# An antibody Fv against a conjugal transfer protein

The starting design is an antibody Fv that lies across a helix of a conjugal transfer protein and the loop that follows it, with the heavy chain (HC) making most of the contact and the light chain (LC) adding charged residues.

Target: MEDKQILLDNISKVHTTEMGIDRIKKNLKLNTNDVVEFCKNKILDKNCNIYKQGKNWYCEIDNIKITINSYSYTIITAHLIK

Starting Fv: VH: QVQLQESGAEVMKPGASVKISCKATGYILLFFAHEWVKQRPGHGLEWIGEIRPYTRTTYYNEKFKGKATFTADTSSNTAYMQLSSLTSEDSAVYYCARGTRQGIYWGQGTTLTVSS VL: DIELTQSPATLSVTPGDSVSLSCRASQSVENLLHWYQQKSHESPRLLIKYATRLESGIPSRFSGSGSGTDFTLSINSVETEDFGMYFCQQNYSDPETFGGGTKLEIK

Structure prediction before any mutation:
Amino acid sequence: MEDKQILLDNISKVHTTEMGIDRIKKNLKLNTNDVVEFCKNKILDKNCNIYKQGKNWYCEIDNIKITINSYSYTIITAHLIK
Amino acid sequence: QVQLQESGAEVMKPGASVKISCKATGYILLFFAHEWVKQRPGHGLEWIGEIRPYTRTTYYNEKFKGKATFTADTSSNTAYMQLSSLTSEDSAVYYCARGTRQGIYWGQGTTLTVSS
Amino acid sequence: DIELTQSPATLSVTPGDSVSLSCRASQSVENLLHWYQQKSHESPRLLIKYATRLESGIPSRFSGSGSGTDFTLSINSVETEDFGMYFCQQNYSDPETFGGGTKLEIK
């Protein structure tokens, strides 16, 4: 199974910490605490480029880069590129 | 649950413009790309294009550039498509849809009739 | 643009028959091909995503197979509620495109 398909098939496992919620909300300039749902839906976008490097998946879409630990499915960070 | 509610059927004269609304419920418009599709008997289904509210970007099928214009209002959770300079060729059912790499989830459709 | 060619244009069958519908892409769309049912005066309903994955709430008599350019939708033991139009759709490359459809009708 291709690495990106593993993430897509397990998208429901994606999560983050309480501090991660606040940081991602600020970084992506969101007005909602539903930041994990935002990130999941961006990963499911047809234009999202998903690749694995080392221990992490990297998901690039809409000038956003989302970094996910491949063992725990934890969103490590999400931020705007530029 | 997840629903896309389009505005009602329209009867228009040639040369006019019309604006079709698509209200999303059960999800946040900002999170997704929203697509528009035209359906006519004998012409099948045609992708008009999409709007991405988070980046405020639009993408149009070349066939519909200058005909269709997309907007989105995230505060009302509603996407819009305006069709300009209407002709009889614009008579069709128009769908709004929420698009993901998993395919399209469709609104109920808006019937547009353009008659002289 | 990626052209999707569906065949046959019409299938006339009796409830209980099993059928297969074909969709052929002019170039590879990998697994980014999806199948929809559309009944008269209704919007399309997603049946199969990623060529082979059954959408939640869709009866298991529906299945999909194929990848790349050749795709098949199968219906085991057609029921009266299954009559209508079936479309394939690719979202691999813009513009997204749809097949011309296969009409499944009662014999």

Numbering runs sequentially along each chain, without an antibody numbering scheme. All structures are models, and every binding outcome is predicted from them rather than measured.

HC Phe31 rests on target Thr32, Asp34, Glu37 and Phe38, and HC Phe32 on target Asn41. HC Tyr54 sits against target Phe38, Lys42, Ile64 and Leu80 and hydrogen-bonds to the backbone of target Leu28. Along the target's loop, Asp45 forms a salt bridge with HC Arg52, and Lys46 pairs with HC Glu50, LC Asp94 and LC Glu96. HC Arg101 lies along the same stretch, while LC Arg53 reaches target Asp9.

Each candidate is built from, and compared with, the best design so far: the incumbent.

## HC Q102E + LC D94N

The predicted effect of HC Q102E + LC D94N is strongly favorable for binding. In CDR-L3, the salt bridge from Asp94 to target Lys46 becomes a hydrogen bond from Asn94. In CDR-H3, Glu102 only grazes target Leu44, where Gln102 packed, and HC Thr100 now settles against that leucine.

With HC Glu50 and LC Glu96 nearby, the lysine may be well served by a neutral amide here. The contacts do not readily explain so large a gain, however, and neither substitution can be credited alone. Both are carried forward.

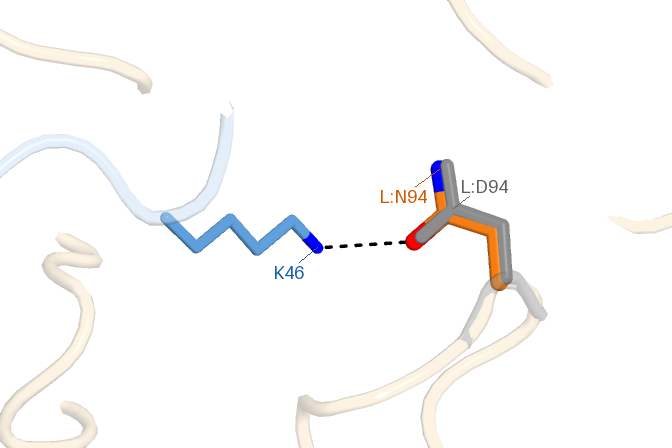
LC D94N beside target Lys46, with the old side chain gray, the new one orange and target residues blue, as in all the close-ups. Here and below, any dashes link polar atoms that lie close in one sampled model; the description keeps to bonds found in a majority of the models.

## HC Y54N

The HC Y54N variant is predicted to be a weaker binder than the incumbent. Tyr54, in CDR-H2, covers target Leu30, Phe38, Lys42, Ile64 and Leu80 while bonding to the Leu28 backbone. Asn54 merely brushes target Lys42 and Asp62. A short amide probably cannot cover this largely nonpolar patch, and new packing by HC Glu102 and LC Tyr50 does not compensate. Tyr54 stays.

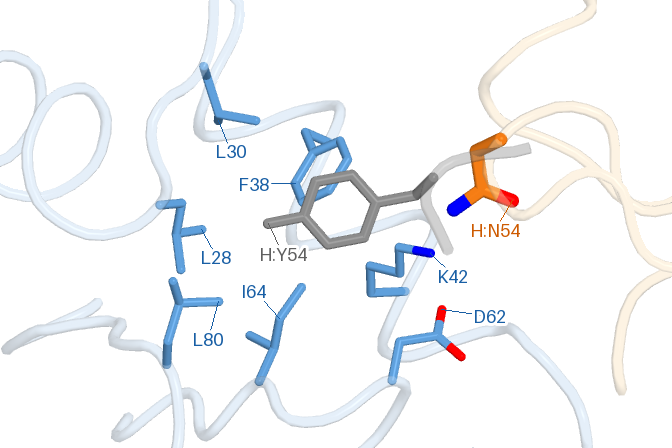
HC Y54N with target Leu28, Leu30, Phe38, Lys42, Asp62, Ile64 and Leu80.

## HC R52Y

HC R52Y likely disfavors complex formation, and heavily. Arg52, also in CDR-H2, pairs with target Asp45 and leans on Asn47. With tyrosine there, the model finds no reliable placement for the Fv, so there are no new contacts to interpret. Losing a long, positive partner for the aspartate is a plausible cause. The incumbent stands.

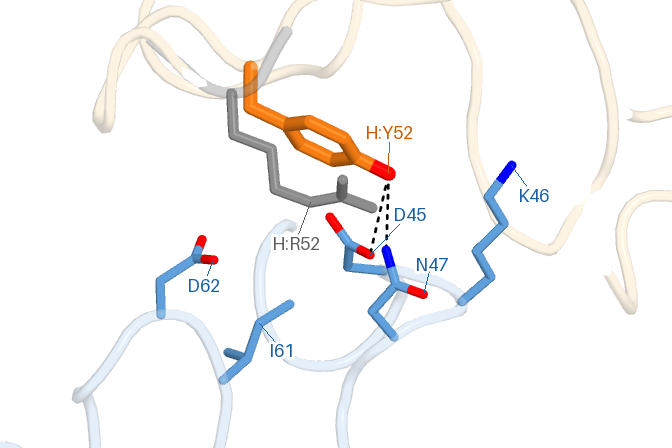
HC R52Y near target Asp45, Lys46, Asn47, Ile61 and Asp62.

## HC T55L + LC E96A

After HC T55L + LC E96A, the predicted affinity is much lower. Leu55 keeps the CDR-H2 contact that threonine made with target Asp62 and extends to Asn63. Ala96, in CDR-L3, gives up the salt bridge to target Lys46. LC Asn91 now packs on that lysine, while HC Thr100 loses target Leu44.

The missing salt bridge is the obvious suspect, but a leucine on a polar loop could also cost something. Neither substitution is kept.

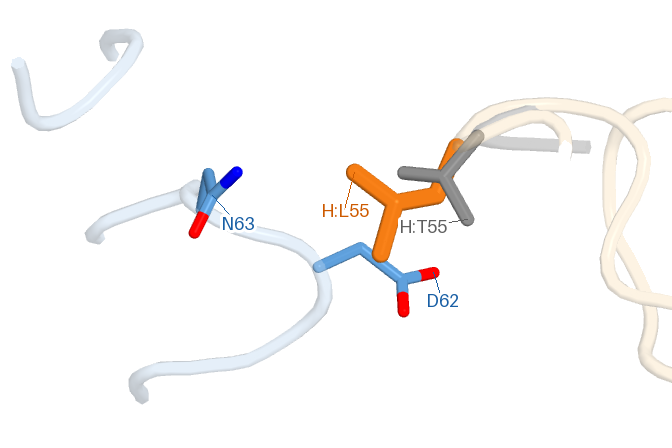
HC T55L beside target Asp62 and Asn63.

## HC Y54P

Incorporating HC Y54P is expected to reduce affinity sharply. Proline makes no lasting contact with the target, so the tyrosine's packing and hydrogen bond both vanish. HC Thr55 also leaves target Asp62, and HC Arg52 comes near the like charge of target Lys46. Proline's constrained backbone may reshape CDR-H2 as well as leaving the patch bare. The incumbent is unchanged.

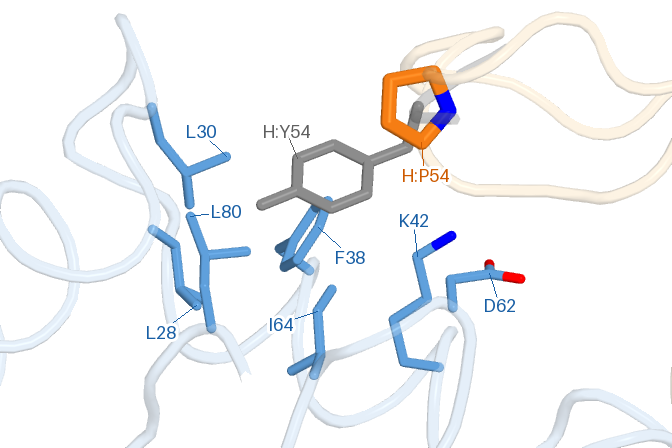
HC Y54P with target Leu28, Leu30, Phe38, Lys42, Asp62, Ile64 and Leu80.

## HC Y54F + HC E102Q

For HC Y54F + HC E102Q, the computed effect on binding is strongly unfavorable. Phe54 still packs on target Phe38, Lys42 and Ile64, but loses Leu30, Leu80 and the hydrogen bond to Leu28. The restored Gln102 skims target Leu44 just as the glutamate does.

This suggests that the tyrosine hydroxyl helps seat the ring, although the simultaneous charge change at HC 102 prevents a clean assignment. Both substitutions are dropped.

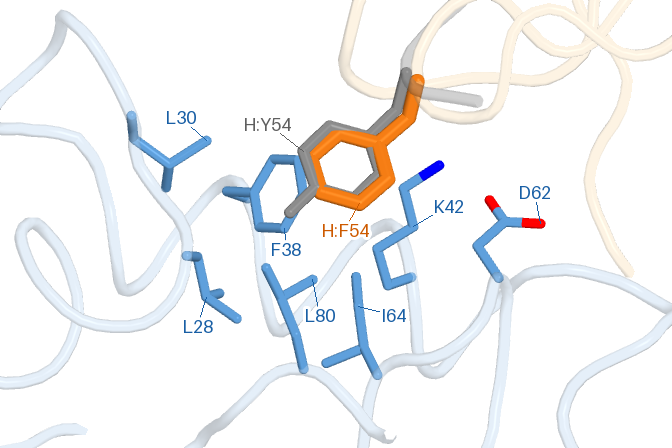
HC Y54F with target Leu28, Leu30, Phe38, Lys42, Asp62, Ile64 and Leu80.

## LC R53Y

The LC R53Y variant is predicted to bind about as well as the incumbent. In CDR-L2, the arginine's salt bridge to target Asp9 gives way to a tyrosine that hydrogen-bonds to and packs against the same residue. These interactions seem roughly interchangeable here. With nothing gained, Arg53 remains.

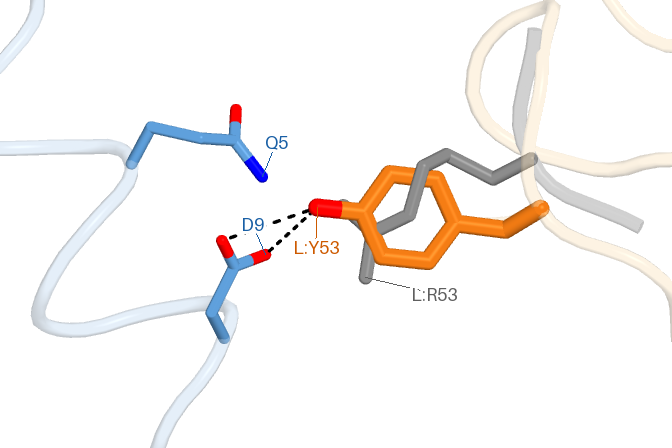
LC R53Y beside target Gln5 and Asp9.

## HC F31Y + HC R52Y

HC F31Y + HC R52Y likely works strongly against complex formation. The incumbent's Phe31, in CDR-H1, spans target Thr32, Asp34, Glu37 and Phe38, and its Arg52 holds target Asp45, but the variant cannot be placed with confidence. HC R52Y does this by itself, so we learn little about the added hydroxyl at HC 31. Neither change is retained.

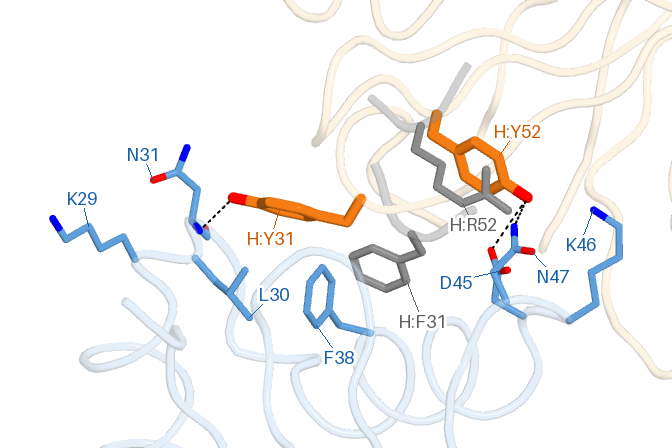
HC F31Y + HC R52Y with target Lys29, Leu30, Asn31, Phe38, Asp45, Lys46 and Asn47.

## HC Y54M

After HC Y54M, the modeled affinity is lower. Methionine makes only glancing contact with target Phe38, Lys42 and Ile64, and the bond to Leu28 is gone. HC Phe31 trades target Thr32 and Glu37 for Leu30 and a backbone hydrogen bond to Lys42. Hydrophobicity alone appears insufficient at HC 54, since a flexible chain offers neither the ring's broad face nor its hydroxyl. Tyrosine is kept.

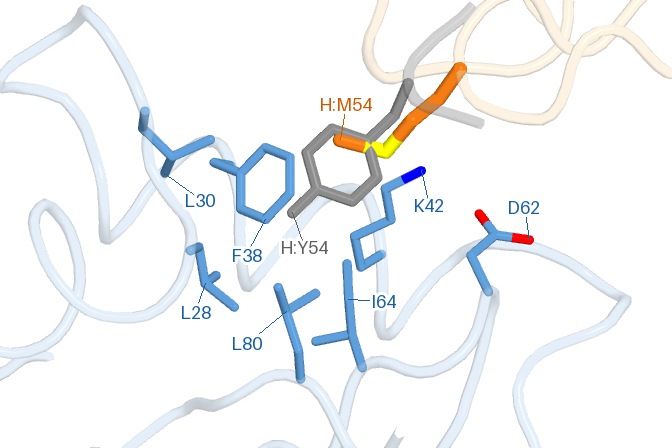
HC Y54M with target Leu28, Leu30, Phe38, Lys42, Asp62, Ile64 and Leu80.

## HC I104L

Incorporating HC I104L is predicted to boost affinity. Neither isoleucine nor leucine at this CDR-H3 position makes steady contact with the target. The only new feature is HC Arg52 approaching target Lys46, a like-charge pairing, so the contacts do not explain the gain. Moving the side-chain branch may alter how the loop is supported, but that is conjecture. This candidate becomes the incumbent.

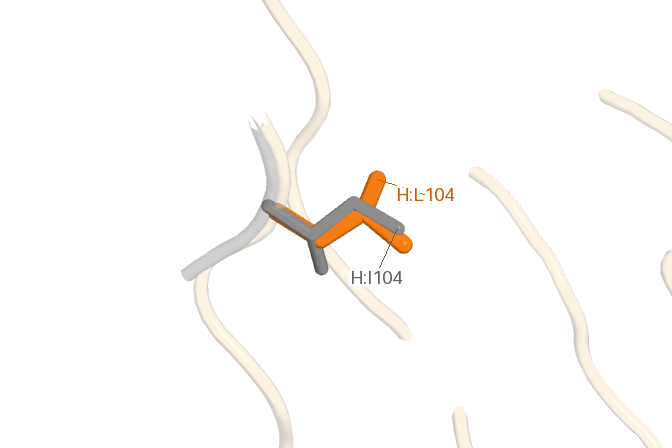
HC I104L, with no target residue close enough to be drawn.

## LC R53Y + LC N94S

The predicted effect of LC R53Y + LC N94S is strongly unfavorable for binding. Tyr53 again replaces the salt bridge to target Asp9 with a hydrogen bond and packing, while Ser94 loses the asparagine's hold on target Lys46. HC Glu35 picks up a salt bridge to that lysine and HC Arg101 bonds to the target's Ile43 backbone, without rescuing the candidate.

Since LC R53Y alone was about neutral on the previous incumbent, suspicion falls on serine, which may be too short to reach. The pair is discarded.

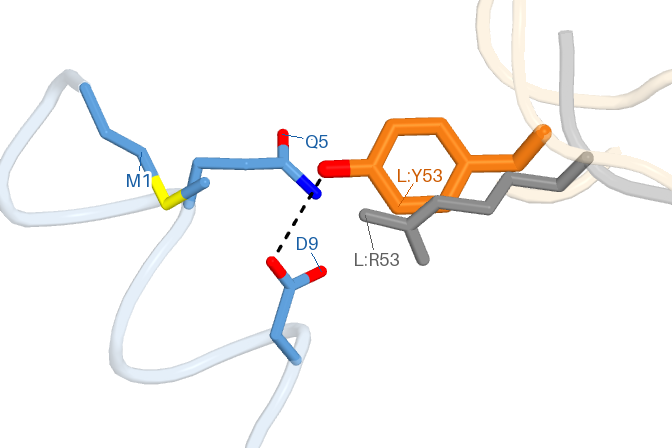
LC R53Y with target Met1, Gln5 and Asp9.

## HC R52H

The HC R52H variant is predicted to be a far weaker binder than the incumbent. Histidine hydrogen-bonds to target Asp45, Asn47 and Asp62 and avoids the like-charge approach to Lys46, but the Asp45 salt bridge is lost. Together with the tyrosine result, this suggests that arginine's charge and reach matter more than additional neutral hydrogen bonds. Arg52 stays.

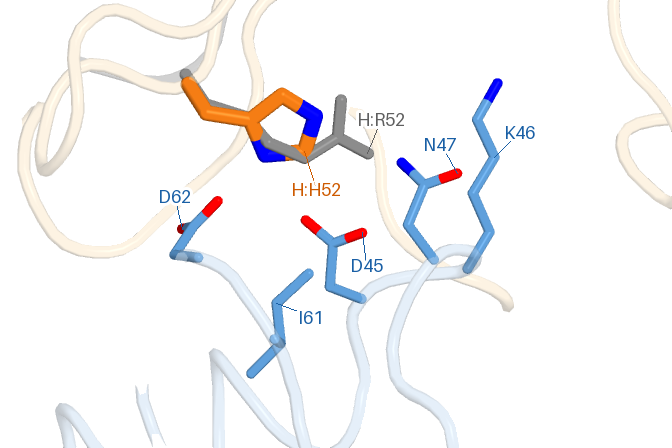
HC R52H near target Asp45, Lys46, Asn47, Ile61 and Asp62.

## HC Y54M with HC Leu104 in place

On the current incumbent, HC Y54M likely disfavors complex formation by a wide margin. Of the tyrosine's contacts with target Leu28, Leu30, Phe38, Ile64 and Leu80, methionine retains only Phe38. HC Phe31 also loses target Asp34 and Glu37. Its contacts change in both methionine variants, hinting that Tyr54 helps position CDR-H1 too. The incumbent holds.

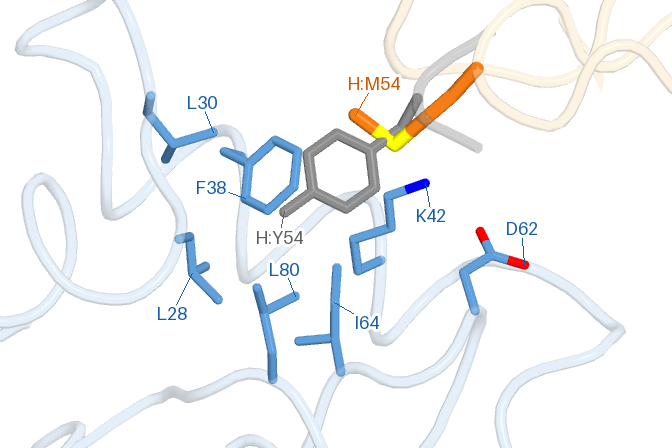
HC Y54M with target Leu28, Leu30, Phe38, Lys42, Asp62, Ile64 and Leu80.

## HC L30I

After HC L30I, the predicted affinity is higher. The original CDR-H1 leucine lightly touches the target's Leu30, Phe38 and Lys42, whereas isoleucine packs properly on Phe38 and makes a backbone hydrogen bond to Lys42. HC Ile28 gains target Thr32 and HC Arg52 gains target Asp62, though HC Tyr54 loses target Leu30. Branching next to the backbone may seat the loop more snugly against the helix. Ile30 is carried forward.

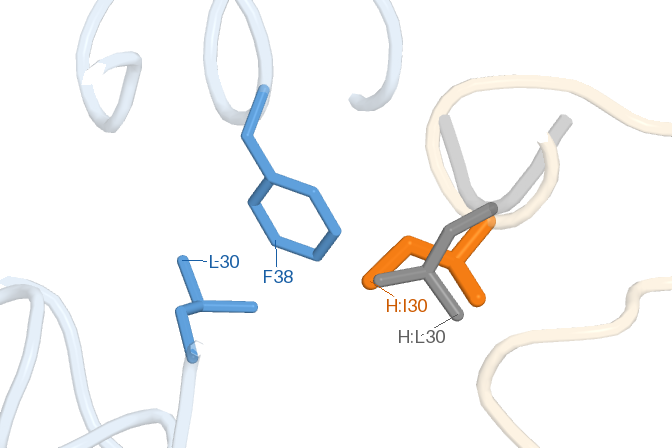
HC L30I beside target Leu30 and Phe38.

## HC R101Y

Incorporating HC R101Y is expected to reduce affinity. Tyrosine preserves this CDR-H3 position's packing on target Leu8, Leu44 and Lys46 and its main-chain hydrogen bond with Leu44. It loses the arginine's hydrogen bonds to the backbone of target Asp45 and Cys48. Those bonds appear to outweigh both removing a like charge near target Lys4 and a new salt bridge from HC Arg52 to target Asp62. Arg101 is retained.

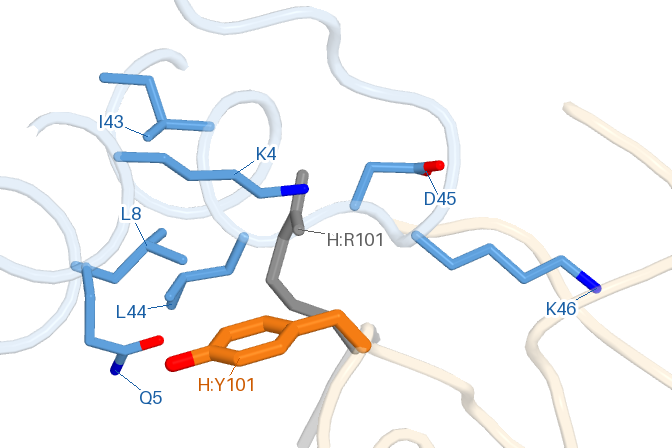
HC R101Y with target Lys4, Gln5, Leu8, Ile43, Leu44, Asp45 and Lys46.

## HC F32S

For HC F32S, the computed effect on binding is unfavorable. The CDR-H1 phenylalanine packs on target Asn41, while serine scarcely reaches Asn41 and Lys42. HC Phe31 takes up contact with Asn41, but HC Arg52 loses its packing on target Asp62 and HC Thr100 leaves target Leu44. The ring's bulk probably supports neighboring loops as well as covering the helix. Phe32 stays.

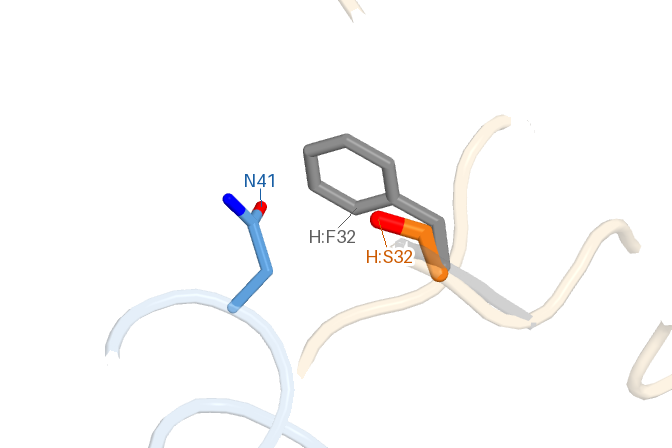
HC F32S beside target Asn41.

## The best design

The best design carries HC L30I + HC Q102E + HC I104L + LC D94N. It is predicted to bind far better than the starting Fv, with a confidently modeled interface.

Final Fv: VH: QVQLQESGAEVMKPGASVKISCKATGYILIFFAHEWVKQRPGHGLEWIGEIRPYTRTTYYNEKFKGKATFTADTSSNTAYMQLSSLTSEDSAVYYCARGTREGLYWGQGTTLTVSS VL: DIELTQSPATLSVTPGDSVSLSCRASQSVENLLHWYQQKSHESPRLLIKYATRLESGIPSRFSGSGSGTDFTLSINSVETEDFGMYFCQQNYSNPETFGGGTKLEIK

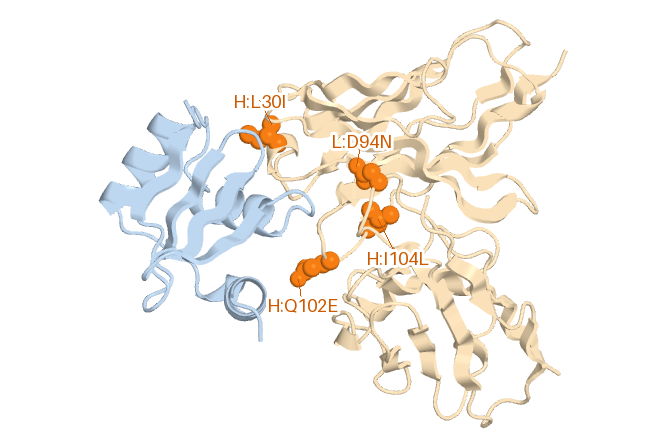
The whole final complex, with the target pale blue, the binder pale orange and the side chains that differ from the start as orange spheres.

## What this target wants from a binder

Over the target's Phe38, Ile64 and Leu80, the predictions favor tyrosine at HC 54, combining broad packing with a hydrogen bond to the Leu28 backbone. Along the helix, they favor isoleucine at HC 30 and a bulky ring at HC 32, with HC Phe31 packing between them.

Around the target's loop, they favor arginine at HC 52 for Asp45 and at HC 101 for the backbone of Asp45 and Cys48. Target Lys46 is met by HC Glu50, LC Glu96 and LC Asn94, although the evidence for the LC residues, like that for HC Glu102, comes from paired substitutions. Leucine is preferred at HC 104 without touching the target, and LC 53 accepts arginine or tyrosine opposite target Asp9.

The predictions argue against small or flexible replacements for HC Tyr54, shrinking HC Phe32, exchanging either HC arginine for a ring and, less certainly, shortening the side chains that reach target Lys46.